Mutating a minibinder against survivin

The target was isoform 5 of baculoviral IAP repeat-containing protein 5, or survivin: MGAPTLPPAWQPFLKDHRISTFKNWPFLEGCACTPERMAEAGFIHCPTENEPDLAQCFFCFKELEGWEPDDDPIEEHKKHSSGCAFLSVKKQFEELTLGEFLKLVRETLPPPRSFIR

The starting design was a helical minibinder of 65 residues: GYSREEALDYVREQLRAVLESARRNGASFREQVARVANVLAQYREEFGLSDEDIISLIDFAAENQ

Here is the predicted structure of the unmutated complex.
Amino acid sequence: MGAPTLPPAWQPFLKDHRISTFKNWPFLEGCACTPERMAEAGFIHCPTENEPDLAQCFFCFKELEGWEPDDDPIEEHKKHSSGCAFLSVKKQFEELTLGEFLKLVRETLPPPRSFIR
Amino acid sequence: GYSREEALDYVREQLRAVLESARRNGASFREQVARVANVLAQYREEFGLSDEDIISLIDFAAENQ
């Protein structure tokens, strides 16, 4: 059948999904923080009226804004949330074993309400 | 009615069945993930499972891939 459909809560684990969240993102070809690079670093685009460039890591929930063209998303993520386990994942999603992937999902449960930084 | 243990056993059997079917049919990694995720989402709602229950079912699925 076509591309697999995940429940909404699991969709952010897919890089393609994270890329698709970037709408009206101003940093395209030529910038360091393109949607593809942002997604590779774990970010989804979460714009609000007052914070049009707000991005959030899907895994650790760290929110960052004030992006500039030369910002490296991976380095910004490490700087502001050095303990995020997603940053330690060296494999592409499709290179993970099912067990490895499920352990990552387990780390997002229960949602860390007091840990949203 | 059913007990919590009976509900968890039922979900474990569903997970085993989905994983065995995926192996037999050569399902892609994405499809395997989707099947597990949808079993968990469906039965979490149907049986009112706690986060601790879901963690134990995830561990079960990881051991039975």
């Amino acid at each position: 059948m076509g591309a697999p459909t995940l429940p909404p809560a699991w969709q952010p684990f897919l890089k393609d999904h994270r890329i698709s969240t970037f709408k009206n993102w101003p940093f395209l070809e030529g910038c360091a923080c393109t949607p593809e690079r942002m997604a590779e670093a774990g970010f989804i685009h979460c714009p609000t009226e007052n914070e049009p460039d707000l991005a959030q890591c899907f895994f650790c929930f760290k929110e960052l804004e004030g992006w500039e063209p030369d910002d490296d998303p991976i380095e910004e993520h490490k700087k502001h949330s050095s303990g995020c386990a997603f940053l330690s994942v060296k494999k592409q999603f499709e290179e993970l074993t099912l067990g490895e992937f499920l352990k990552l999902v387990r780390e997002t449960l229960p949602p860390p309400r007091s840990f949203i930084r | 009615g059913y007990s919590r243990e009976e509900a968890l056993d039922y979900v474990r059997e569903q997970l085993r069945a989905v994983l065995e079917s995926a192996r037999r049919n050569g399902a892609s990694f994405r499809e395997q993930v989707a099947r597990v995720a949808n079993v968990l989402a469906q039965y979490r709602e149907e049986f009112g499972l706690s986060d601790e229950d879901i963690i134990s079912l995830i561990d079960f699925a990881a051991e039975n891939q």

The site had two parts. One was formed by the target's N-terminal loop, P4 to P7, together with W10 and F93. The other ran from its L96 and T97 along a largely hydrophobic helix, L98 to R106, and on to L109 and P110. The binder's second helix lay across the first part and reached the start of that helix, while its third helix followed the rest.

All structures and binding outcomes here came from computation, and none was measured. Each trial mutated the best binder so far, called the parent sequence, and was compared with it.

Trial 1 made the mutation V33I, which was predicted to be tolerated. Valine, on the binder's second helix, sat among the target's L6, W10, F93 and F101, and isoleucine met the same residues. This hydrophobic patch apparently had room for another carbon but offered no reward for it. The parent sequence was kept.

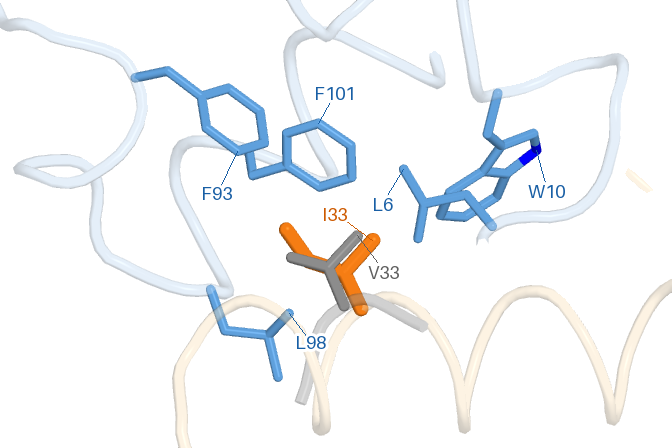
V33I near the target's L6, W10, F93 and F101, with the old side chain in gray, the new one in orange and target residues in blue. Throughout, dashed lines are the polar contacts of just the one model drawn; the text counts only contacts that most of the models share.

Trial 2 combined F29L and A37F, both in the second helix, and ranked about level with the parent sequence. Leucine kept the target's F93, L96 and L98 but no longer reached E94, T97 or F101. At position 37, phenylalanine retained the target's W10 and exchanged P7 for L102. Elsewhere, the binder's Q32 gained target L98, while its V33 and L40 lost W10 and its N38 lost P7. Gains and losses may have cancelled, and neither mutation was kept.

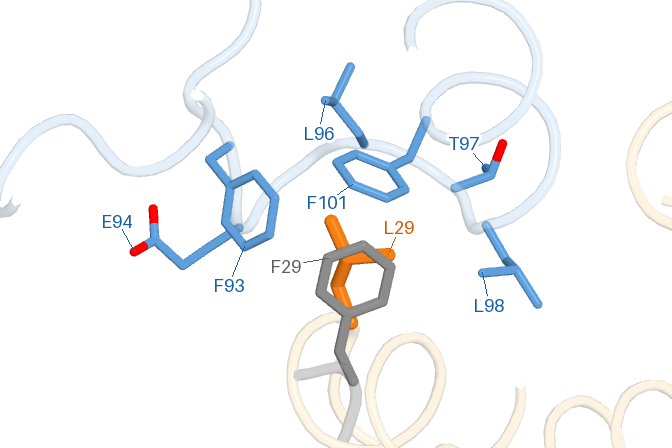
F29L beside the target's F93, L96, L98 and F101.

In trial 3, L19F left predicted binding essentially unchanged. This first-helix leucine only grazed the target's L98, whereas the larger ring rested against it. The binder's E52 also gained a hydrogen bond to target S114. Added contacts did not amount to a better design, and L19 stayed.

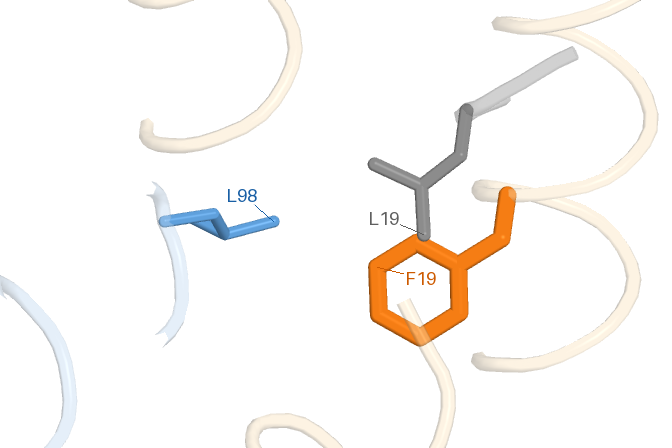
L19F next to the target's L98.

Trial 4 tested I55V in the third helix, and the prediction treated it as neutral. Both side chains lay against the target's R106 and L109, so the extra carbon of isoleucine seemed dispensable. The parent sequence stood.

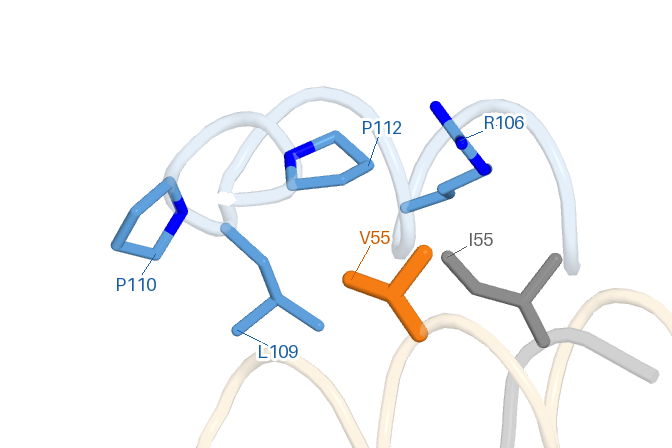
I55V with the target's R106, L109, P110 and P112.

N38I, in trial 5, was predicted to impair binding. The second-helix asparagine had formed a hydrogen bond to the backbone of target T5 and touched P7. Isoleucine has no polar group to make that bond, which may explain the setback, although the mutant could not be placed reliably enough to read its contacts. It was discarded.

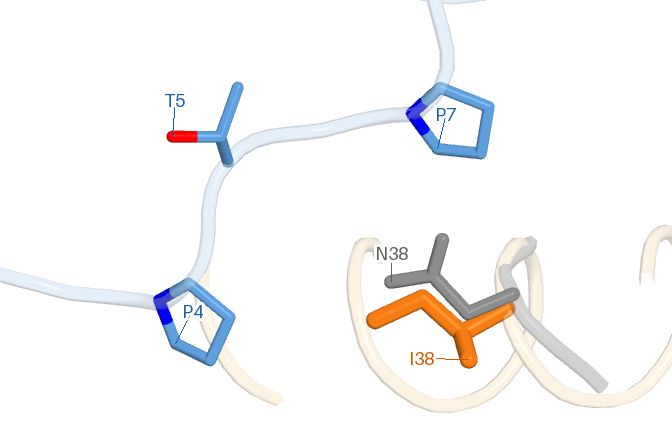
N38I beside the target's P4, T5 and P7.

Trial 6 introduced A37G, which came out far ahead in the prediction. Alanine had pressed against the target's P7 and W10, while glycine hardly reached them, and the binder's N38 also lost its contact with P7. A simple tally of contacts could not explain this gain. Glycine usually destabilizes a helix, but removing the methyl group may have let this one settle more comfortably against the target. A37G entered the parent sequence.

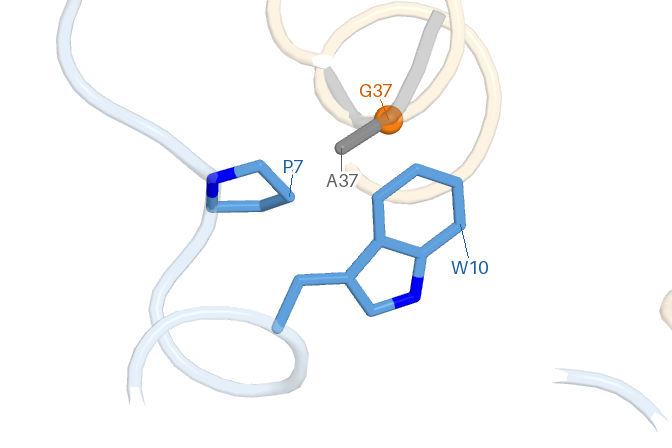
A37G facing the target's P7 and W10.

Trial 7 paired A34W with G37I and ranked far lower. In the parent sequence, A34 touched the target's P4 and L6, and G37 lay one helical turn away, just within reach of P7 and W10. The mutant gave no trustworthy binding arrangement. Crowding against the target's N-terminal loop was a plausible cause, but the two enlargements could not be judged separately, and both were dropped.

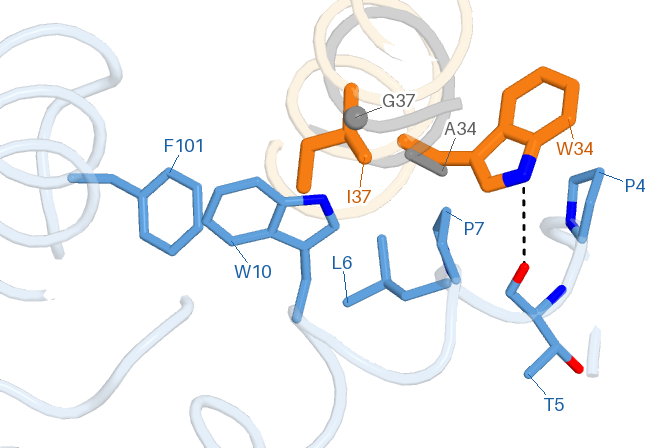
A34W and G37I among the target's P4, L6, P7 and W10.

With R30V, trial 8 came out behind in the prediction. Arginine, in the second helix, had touched both P4 and L14 of the target, while valine reached only P4. The long hydrocarbon stem of arginine can serve as a packing surface, and a short branched residue seemingly could not replace it. R30 remained.

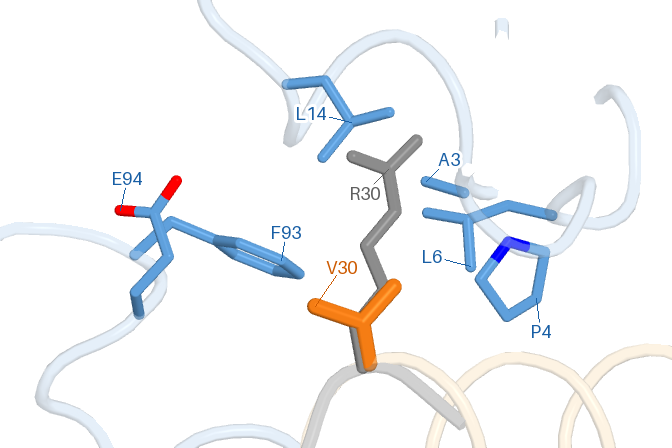
R30V near the target's P4, L6, L14 and F93.

Trial 9 returned to V33I, now alongside G37, and the mutation was again predicted to be tolerated. Isoleucine kept the target's L6, F93 and F101 but lost W10. That particular contact seemed to matter little, and valine was retained.

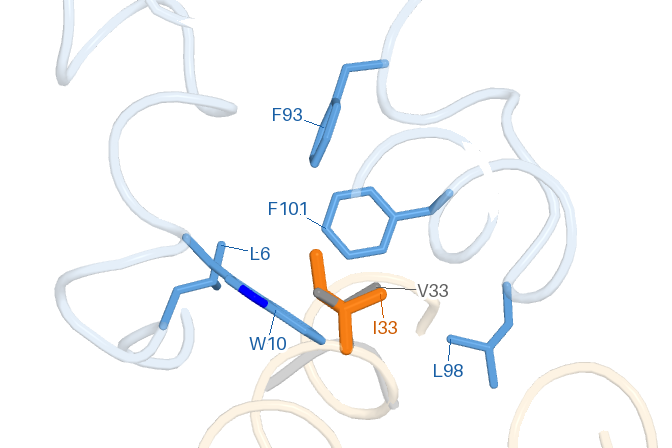
V33I amid the target's L6, W10, F93, L98 and F101.

Trial 10 brought together N38H and A62I, and the pair was predicted to improve binding. Histidine preserved the hydrogen bond to the backbone of target T5, which isoleucine could not have made at that position, and restored contact with P7. In the third helix, I62 kept alanine's contact with target L102 and extended to K103. Either mutation could have supplied useful packing, so the credit stayed with the pair. Both joined the parent sequence.

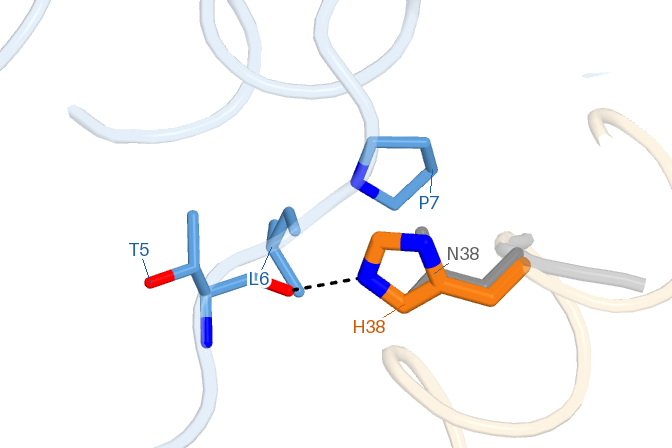
N38H alongside the target's T5, L6 and P7.

In trial 11, V33I with E52D ranked about the same as the new parent sequence. Isoleucine traded the target's W10 for F93 while keeping L6 and F101. In the third helix, E52 had only brushed target P112 and R113, and the shorter aspartate lay against P112. These conservative exchanges were not carried forward.

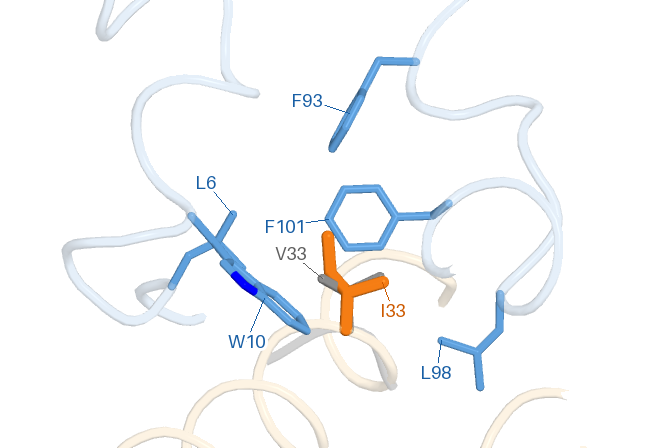
V33I surrounded by the target's L6, W10, F93 and F101.

Trial 12 combined R30I and V33M, which were predicted to be severely damaging. Arginine in this parent sequence formed a hydrogen bond to the backbone of target P4, whereas isoleucine could only touch that residue. Methionine kept valine's partners and added target F93, but the binder's F29 lost E94 and L96. The missing hydrogen bond was a reasonable suspect, though the longer methionine might also have disturbed the fit. Both were rejected.

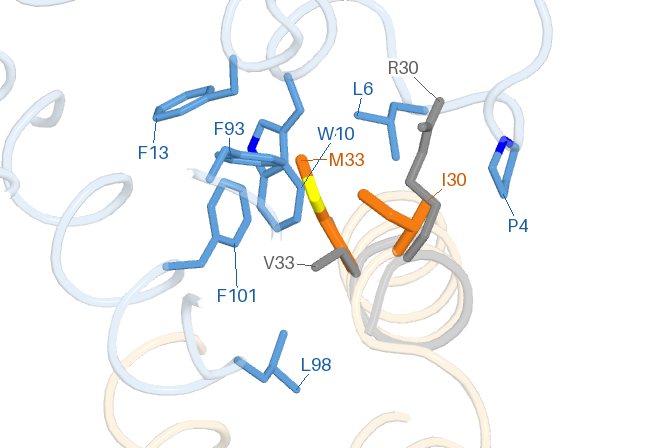
R30I and V33M with the target's P4, L6, W10, F93 and F101.

F60W, the mutation in trial 13, ranked lower. Neither residue at this third-helix position made lasting contact with the target, so the interface offered no explanation. An effect on the binder's own packing was possible, and F60 was kept.

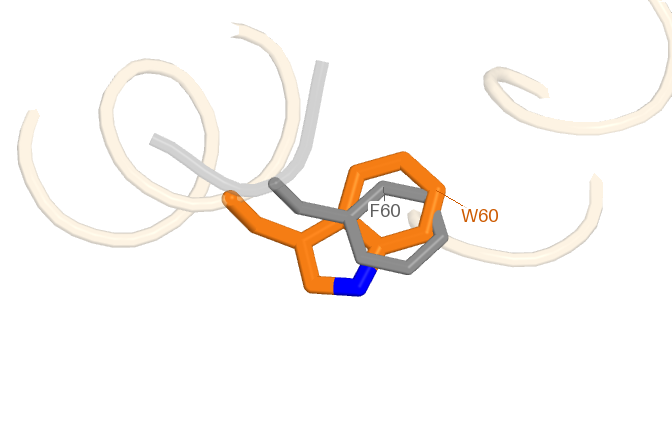
F60W, with no target residue near enough to be drawn.

Trial 14 made R30K and A61Y, and came out far behind in the prediction. Lysine preserved the positive charge but lost the backbone hydrogen bond to target P4 and scarcely touched it. In the third helix, tyrosine lay against target L98 and L102, where alanine had only skimmed L102. The binder's V33 gained target L98, and its F29 lost E94. Charge alone may not have been enough at position 30, or the tyrosine may have been too bulky. The parent sequence was unchanged.

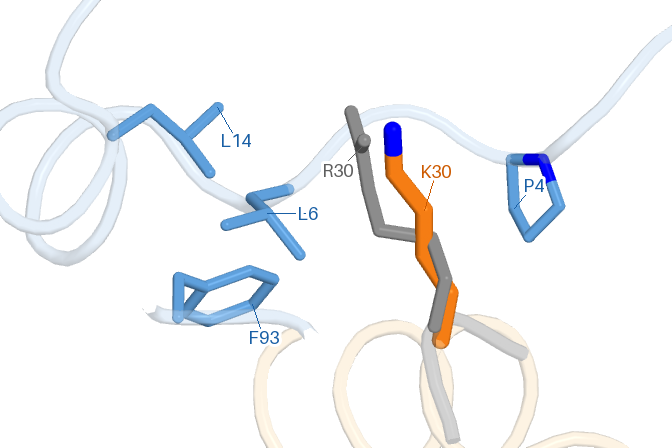
R30K near the target's P4, L6, L14 and F93.

Q32E and D51E, tested together in trial 15, were predicted to impair binding. At position 32 in the second helix, glutamate made fuller contact with target L98 than glutamine had. At position 51 in the third, both acids touched target P110. Placing a charge against a leucine may have carried a desolvation cost, but the contacts did not settle the cause. Neither mutation was retained.

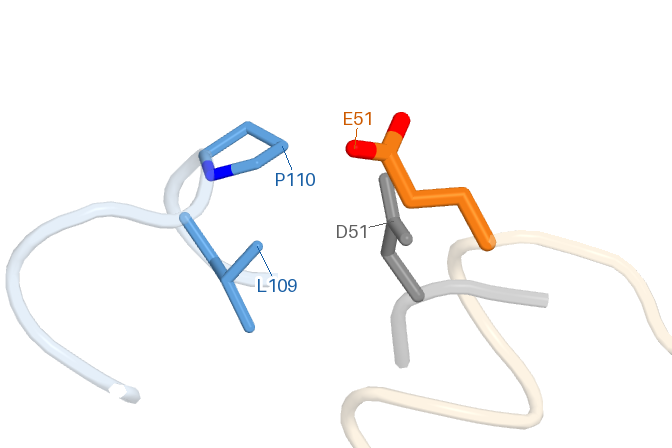
D51E beside the target's L109 and P110.

Trial 16 joined G37A to D59E and ranked far lower. The restored methyl group again met the target's P7 and W10, while glutamate in the third helix kept aspartate's packing and salt bridge with target R106. The binder's R30 lost its hydrogen bond to P4 and its V33 lost W10, although R30 gained F93 and A41 gained P7. Given trial 6, alanine was the likelier cause, but D59E was never tested alone. Both were discarded.

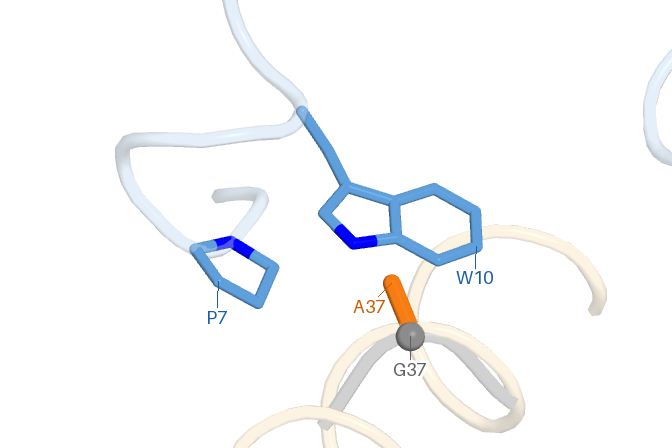
G37A opposite the target's P7 and W10.

Trial 17 introduced Y2P and F29D, a combination predicted to be advantageous. Position 2, in the binder's N-terminal loop, had no steady contact with the target before or after. F29 had spread over the target's F93, E94, L96, T97, L98 and F101, whereas aspartate touched T97 and formed a hydrogen bond to the backbone of L98. An acidic side chain suits the exposed backbone NH groups at the start of a helix, so this bond may have outweighed the lost packing.

The binder's neighboring residues shifted too: R30 gained target E94 but lost its bond to P4, and V33 exchanged target L6 for L98. A contribution from P2 could not be excluded, and both mutations entered the parent sequence.

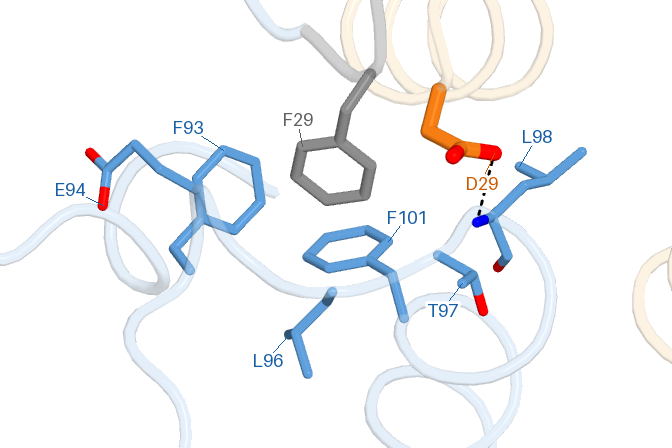
F29D beside the target's F93, L96, T97, L98 and F101.

In trial 18, V33T with A34S was predicted to be tolerated. Threonine, similar in shape to valine, kept the target's W10 and F101 and exchanged L98 for F93. Serine kept target P4 and formed a hydrogen bond to the T5 backbone, while the binder's H38 lost its own bond there and merely touched T5. The binder's R30 regained its bond to P4 but lost E94, and V36 picked up L98. The interactions seemed to be redistributed without net benefit, and the parent sequence was kept.

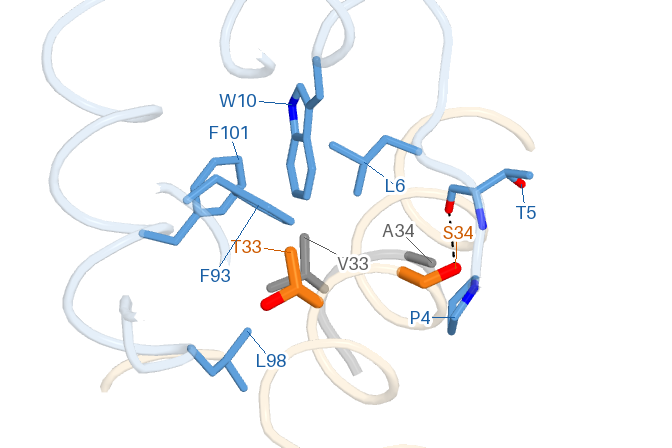
V33T and A34S with the target's P4, T5, W10, F93 and F101.

Trial 19 tested G37W, which was predicted to be severely damaging. Glycine had lain at the edge of contact with the target's P7 and W10, and with tryptophan no dependable placement emerged. The large ring probably obstructed the close approach that glycine allowed. Size was not a complete explanation, however, since phenylalanine with F29L had matched the original alanine in trial 2. G37 stayed.

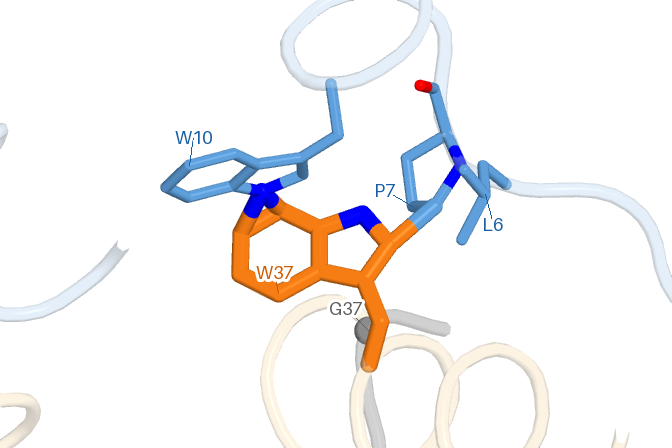
G37W next to the target's L6, P7 and W10.

The best design came from trial 17 and carried Y2P, F29D, A37G, N38H and A62I. It ranked far higher than the start and had a confidently predicted interface.

Its sequence was: GPSREEALDYVREQLRAVLESARRNGASDREQVARVGHVLAQYREEFGLSDEDIISLIDFAIENQ

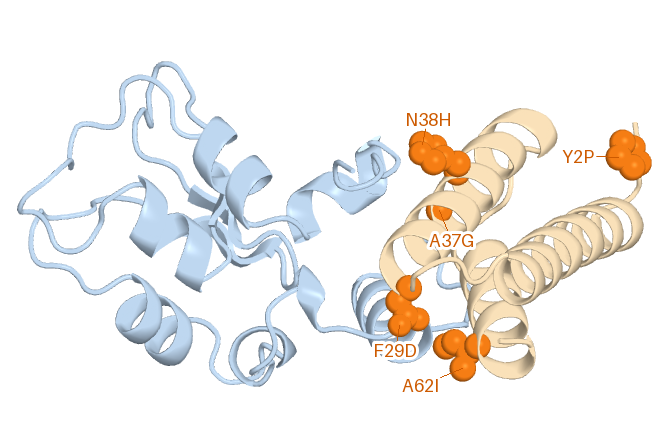
The whole final complex, with the target in pale blue, the binder in pale orange and the side chains that differ from the start as orange spheres.

Taken together, the predictions favored a second helix with glycine at binder position 37, facing the target's P7 and W10, and with polar groups directed at the target's backbone. H38 bonded to target T5, and D29, introduced with P2, bonded to target L98. Arginine was preferred at position 30, near the target's P4, F93 and E94, since every variant replacing it ranked lower. Position 33 accepted valine or isoleucine against the target's W10 and F101, and also threonine when paired with serine at 34.

Along the third helix, the favored design placed the hydrophobic I54, I55, I58 and I62 against the target's surface from L102 to L109, with D59 forming a salt bridge to target R106. Of these, position 55 also accepted valine, while I54 and I58 went untested. The predictions argued against replacing G37 or R30, and against isoleucine at 38 or tryptophan at 60. They also disfavored variants containing W34, M33, Y61 or the E32 and E51 pair, though these were seen only in combination. Close fit and well-placed backbone hydrogen bonds appeared to suit this target better than added bulk.